User: My target is a cyclase from Maribellus. The site spans a helical stretch, neighboring strands and a loop, and my starting design is an 87-residue minibinder.

Target: MIASFVKHKVDNFEAWKKVYEEFSKVRKEKGVIGASVLQEISDPETVIVVHEFDNLDVASRFFESEELKNAMKNAGVQGQPEIWIGNVKERTPF

Starting binder: GKPLTRKAALNFLKRAAAGEFADGFKEFAKENLGVEDEEDIEEDRMYFLQLFTKYLFNPEKYLEEVIEEMLEYAEKVKERMKKKKNQ

Predicted starting complex, target first:
């Protein structure tokens, strides 16, 4: 299982979140099997988006999709992103 | 082995932006990084996906930076493969 972490600035959190929620069907269709949205404690316009995928091939196809490119354009994403992608080696559900 | 060139790095980014990252990476890695082992290819694919995703955020802004990072990483892969041969 693959998890991606993308940290970036947005023009406005609520406006970004609305576009993000409208993208929910596409996320499921592109193989996202889990999602979390974090707002940085010290900066309300900095978000960290966590996505989980079955494997790296699925993650790759999600990140190269035209639908994602369009969603990011519409959501008001700004600045230099910080990106981490890794293998999930352990999860403790408590 | 031969180094990854700026032209080859740029060409791959263009292919990836056209939706060919997932299908094209294995060939790119074999031809331009000299990596044949599946575990190494998957490790390198994960790193290149991070670079490619950064490029997609703003291609005009990040193109040069991402190319430099691709070239730098390719040199690290060269050293990794050299160490494997010496084992």
């Amino acid at each position: 299982m693959i998890a991606s972490f993308v940290k970036h600035k947005v023009d406005n959190f609520e406006a970004w979140k609305k576009v993000y929620e409208e993208f929910s069907k596409v996320r499921k269709e592109k193989g996202v099997i889990g999602a979390s949205v974090l707002q940085e404690i010290s900066d309300p316009e900095t978000v960290i988006v966590v996505h989980e995928f079955d494997n790296l091939d699925v993650a790759s196809r999600f990140f190269e999709s035209e639908e994602l490119k369009n969603a990011m354009k519409n959501a008001g994403v700004q600045g230099q992103p910080e990106i981490w992608i890794g293998n999930v080696k352990e999860r403790t559900p408590f | 082995g031969k180094p990854l060139t700026r032209k080859a790095a740029l060409n791959f980014l263009k292919r990836a932006a056209a939706g060919e990252f997932a299908d094209g990476f294995k060939e790119f890695a074999k031809e331009n990084l000299g990596v044949e082992d599946e575990e190494d290819i998957e490790e390198d694919r994960m790193y290149f996906l991070q670079l490619f995703t950064k490029y997609l955020f703003n291609p005009e802004k990040y193109l040069e930076e991402v190319i430099e990072e691709m070239l730098e990483y390719a040199e690290k892969v060269k050293e990794r493969m050299k160490k494997k041969k010496n084992q």

How do they meet?

Expert: The binder's third helix lies across target Leu56, Phe63, Ile83 and Ile85. Its second helix meets target Arg61 and Glu64, and its fourth reaches the loop at target Gln80. All structures and binding outcomes here are computed, not measured.

User: Binder Arg45, in the third helix, rests against target Leu56. What does Arg45→Gln do?

Expert: It is predicted to boost binding greatly, and this mutant becomes the best design so far. Glutamine keeps that contact and adds hydrogen bonds to target Asp57 and Ser60. A shorter, neutral amide probably fits this polar edge better.

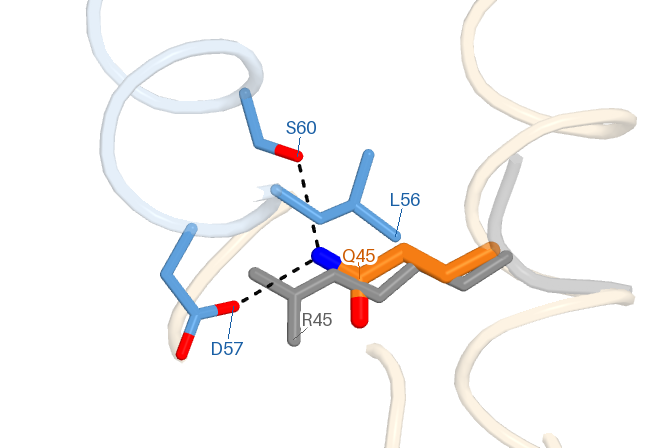
Arg45→Gln beside target Leu56, Asp57 and Ser60, with the old side chain gray, the new one orange and target residues blue. These views use one predicted model apiece and draw its polar contacts as dashes; the text follows the consensus of the predictions, so the two can differ.

User: Binder Tyr62, in the fourth helix, lies against target Gln80 and Pro81 and hydrogen-bonds to the Gln80 backbone. What about Tyr62→Asn?

Expert: Compared with the best design so far, it is expected to reduce affinity. Asparagine hydrogen-bonds to target Gln80 but loses the packing, suggesting that the ring's broad surface matters.

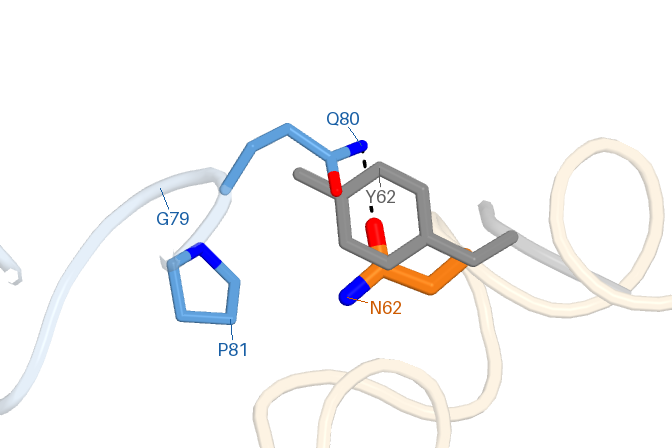
Tyr62→Asn beside target Gly79, Gln80 and Pro81.

User: In the second helix, binder Phe21 touches target Ser60 and Glu64, and its backbone hydrogen-bonds to the latter. How does Phe21→Ile fare?

Expert: This substitution is predicted to diminish binding sharply. The backbone bond survives, but both packing contacts disappear. Isoleucine probably cannot cover the target helix as a flat ring does.

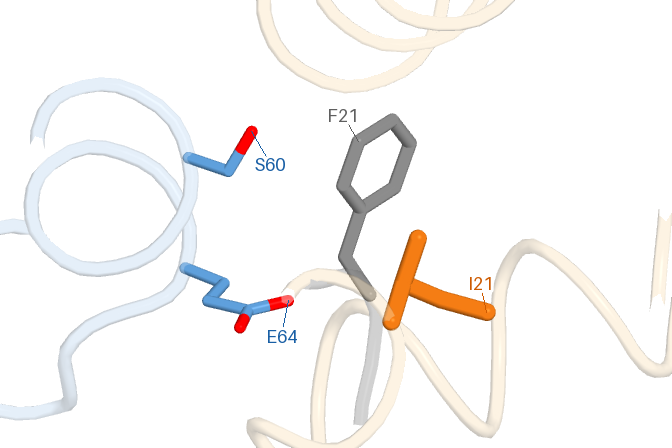
Phe21→Ile with target Ser60 and Glu64.

User: Back at the ring against target Gln80 and Pro81, what about Tyr62→Arg?

Expert: It is expected to reduce affinity greatly. Arginine still touches target Gln80 but loses the backbone bond and Pro81, while contacts elsewhere with target His8, Ala59 and Lys69 vanish. A flexible, charged chain may seat the whole binder less well.

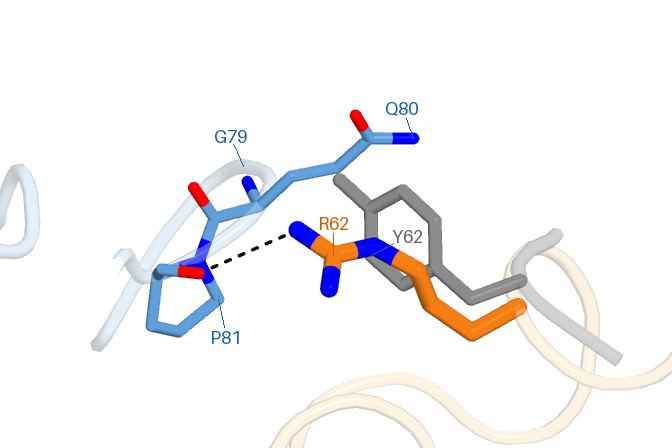
Tyr62→Arg near target Gly79, Gln80 and Pro81.

User: Binder Ala16, in the first helix, only grazes target Glu64. And Ala16→Leu?

Expert: Leucine is predicted to diminish binding. It gains no real contact, while binder Ala17 and Leu56 lose target Lys69, and binder Phe52 loses target Glu64. Its shape may unsettle its neighbors.

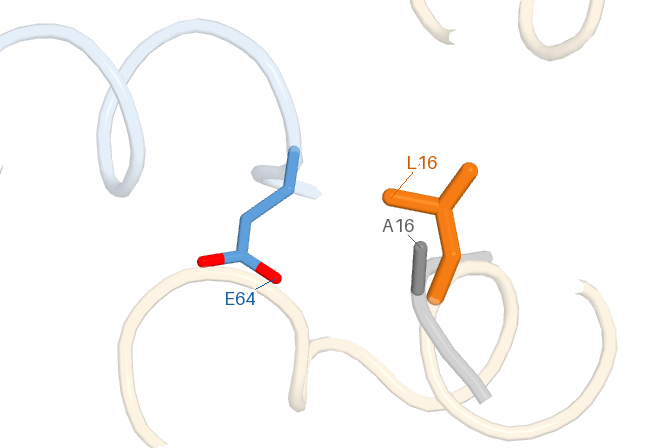
Ala16→Leu next to target Glu64.

User: Binder Phe57, in the third helix, nestles among target Val6, His8, Met72, Val77 and Pro81. What happens with Phe57→Glu?

Expert: That is expected to reduce affinity severely. No reliable bound arrangement emerges, so new contacts cannot be described. Burying a charge in this largely nonpolar pocket is probably costly.

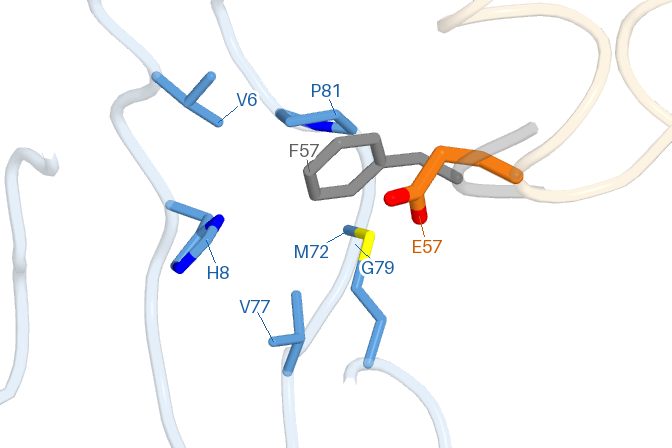
Phe57→Glu with target Val6, His8, Met72, Val77 and Pro81.

User: What about Phe21→Arg, replacing the ring over target Ser60 and Glu64?

Expert: It is predicted to diminish binding greatly, and the binder's placement becomes uncertain. Losing the ring is the likely common thread with isoleucine, and nearby target Arg61 may also repel arginine.

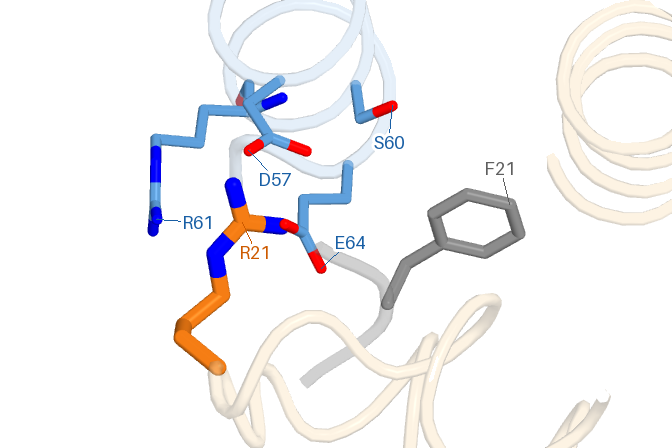
Phe21→Arg overlaid on the earlier design's pose, with target Asp57, Ser60, Arg61 and Glu64.

User: Binder Glu20, in the second helix, hydrogen-bonds through its backbone to target Glu64. What does Glu20→Arg do?

Expert: The charge reversal is expected to reduce affinity. The backbone bond remains, so the contacts do not explain why.

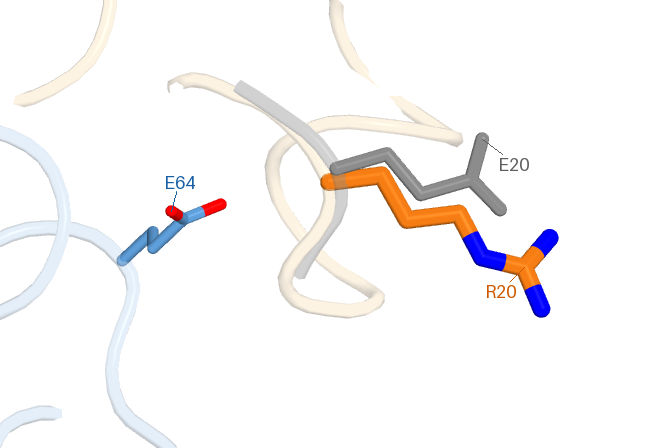
Glu20→Arg beside target Glu64.

User: And Phe57→Tyr, in the pocket around target Val6 and Met72?

Expert: It is predicted to diminish binding. Tyrosine touches the same target residues, but its hydroxyl may be poorly accommodated away from water.

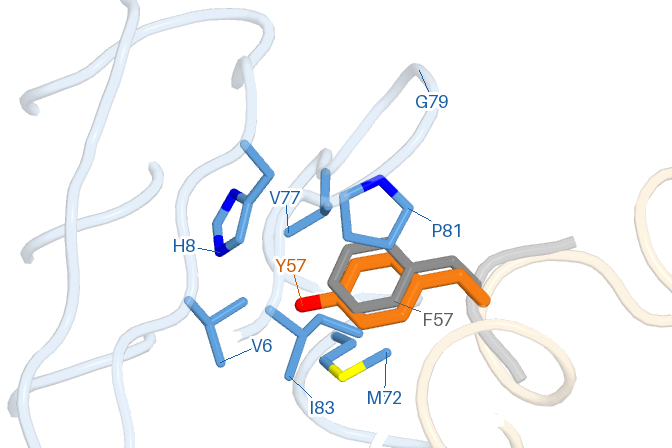
Phe57→Tyr among target Val6, His8, Met72, Val77 and Pro81.

User: Binder Leu49, midway along the third helix, contacts target Ala59, Ser60, Phe63 and Ile85. How does Leu49→Ile compare?

Expert: This substitution is expected to reduce affinity sharply. Isoleucine trades target Ala59 for target Leu56. Binder Gln50 loses target Trp84 and its bond to the target Ile85 backbone, and binder Ala17 loses its bond to target Lys69. Branching closer to the backbone probably disturbs a snug fit.

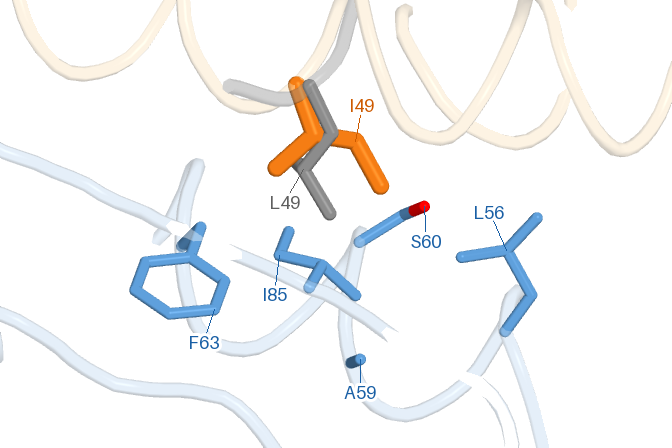
Leu49→Ile with target Leu56, Ala59, Ser60, Phe63 and Ile85.

User: One turn earlier, binder Met46 lies across target Leu56, Ile85 and Gly86. What about Met46→Ile?

Expert: Isoleucine here is predicted to diminish binding greatly. It misses target Gly86, and neighboring binder residues lose contacts with target Ala59, Phe63 and Trp84. New hydrogen bonds elsewhere, to target Asn87 and Gln80, apparently cannot replace methionine's flexible reach.

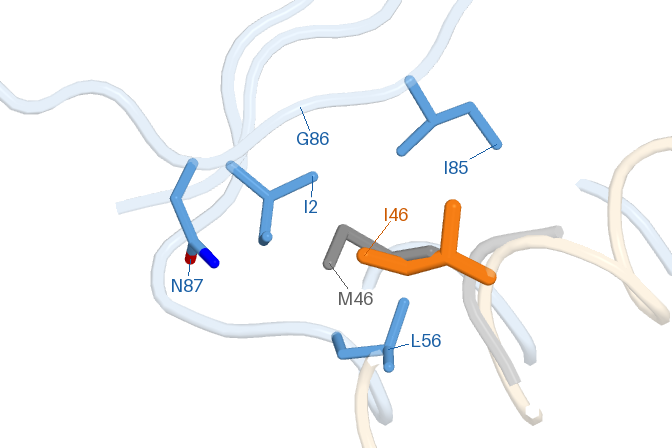
Met46→Ile near target Leu56, Ile85, Gly86 and Asn87.

User: Returning to the alanine that grazes target Glu64, what does Ala16→Tyr do?

Expert: Predicted affinity is essentially unchanged, so alanine stays. Tyrosine leans on target Glu64 and hydrogen-bonds to the target Phe63 backbone, while binder Tyr55 reaches target Gln80. Other binder residues lose contacts with target Ala59, Glu64 and Trp84, perhaps cancelling those gains.

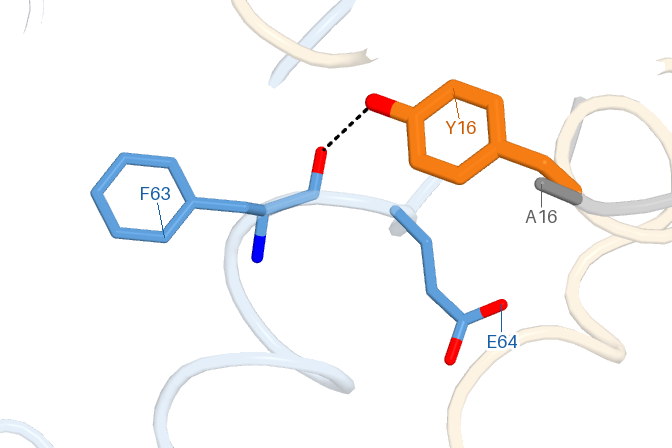
Ala16→Tyr beside target Phe63 and Glu64.

User: Binder Asp44, in the third helix, makes no lasting contact with the target. And Asp44→Ser?

Expert: It is expected to enhance affinity, and joins Gln45 in the best design so far. Serine makes no consistent contact either, and binder Gln45 loses its bond to target Asp57, so the contacts leave this gain unexplained.

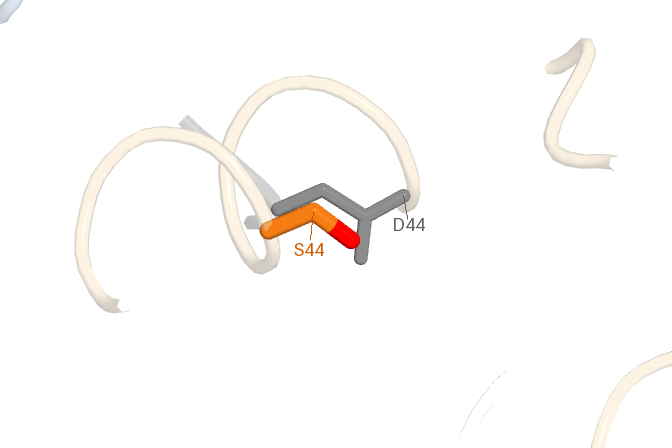
Asp44→Ser, with no target residue close enough to draw.

User: What about Leu49→Glu, where leucine meets target Ala59, Ser60, Phe63 and Ile85?

Expert: It is predicted to diminish binding severely. The binder sits differently, with glutamate merely brushing target Leu56. The hydrophobic patch probably cannot accommodate a charge.

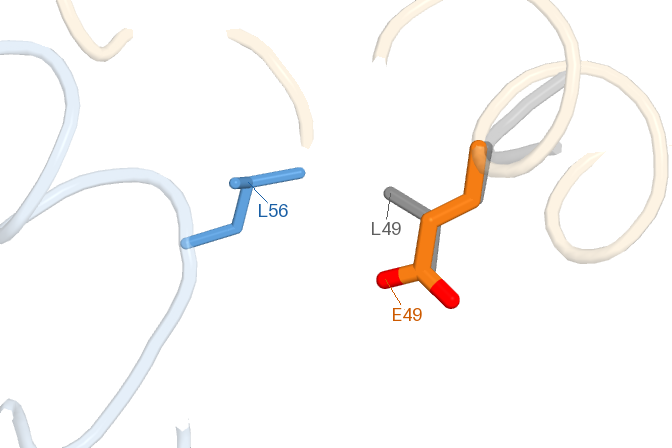
Leu49→Glu near target Leu56, with the old binder overlaid on the new pose.

User: Binder Glu65, in the fourth helix, now only skims target Gln80. How does Glu65→Asp fare?

Expert: Binding is predicted to stay about the same, so glutamate is kept. The shorter aspartate has no persistent target contact, suggesting that this touch contributes little.

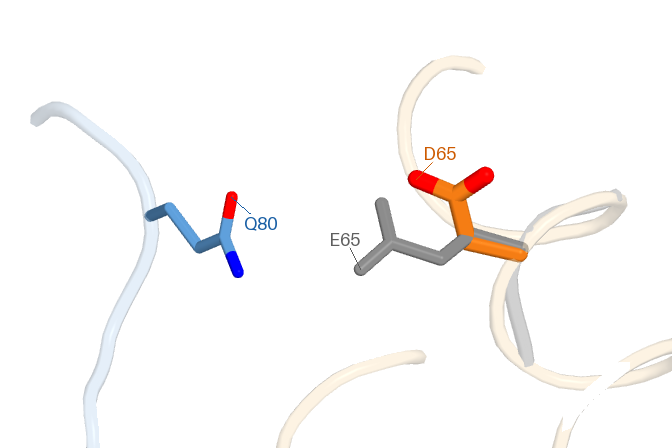
Glu65→Asp near target Gln80.

User: Binder Thr53, in the third helix, sits against target Phe63 and Ile83. What does Thr53→Ile do?

Expert: It is predicted to boost binding, making this mutant the best design so far. Isoleucine keeps both contacts, and likely suits these nonpolar partners better than threonine with its hydroxyl. Binder Gln45 regains its bond to target Asp57, although binder Gln50 loses target Trp84 and its bond to the target Ile85 backbone.

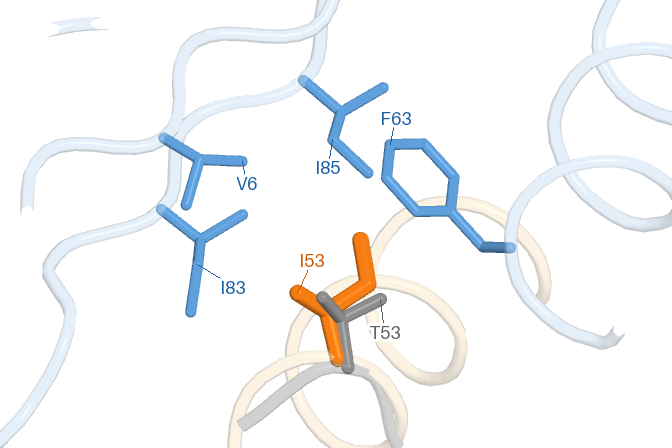
Thr53→Ile with target Val6, Phe63, Ile83 and Ile85.

User: Which design is best overall?

Expert: The one combining Arg45→Gln, Asp44→Ser and Thr53→Ile, which together are expected to enhance affinity greatly over the start.

Final binder: GKPLTRKAALNFLKRAAAGEFADGFKEFAKENLGVEDEEDIEESQMYFLQLFIKYLFNPEKYLEEVIEEMLEYAEKVKERMKKKKNQ

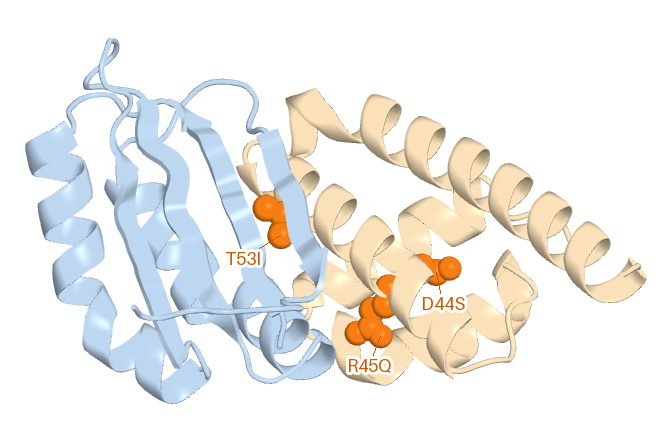
The final complex, with the target pale blue, the binder pale orange and the substituted side chains as orange spheres.

User: What does this target want from a binder?

Expert: The predictions favor a closely fitted hydrophobic face on the binder's third helix: flexible Met46 reaching the target's strand, Leu49 and Ile53 against target Phe63, and Phe57 in the pocket by target Met72. Around it, they favor aromatic rings at binder positions 21 and 62, a neutral hydrogen-bonding glutamine at 45 and, for unclear reasons, serine at 44 and glutamate over arginine at 20. The modelled interface also keeps the second helix's backbone bonds to target Glu64 and a salt bridge from binder Asp23 to target Arg61.

On the binder, the predictions disfavor negative charge at 49 or 57, a hydroxyl on ring 57, loss of the rings at 21 or 62, and leucine at 16. Shape appears to matter alongside hydrophobicity: isoleucine is predicted to boost binding at 53 but to diminish it greatly at 21, 46 and 49.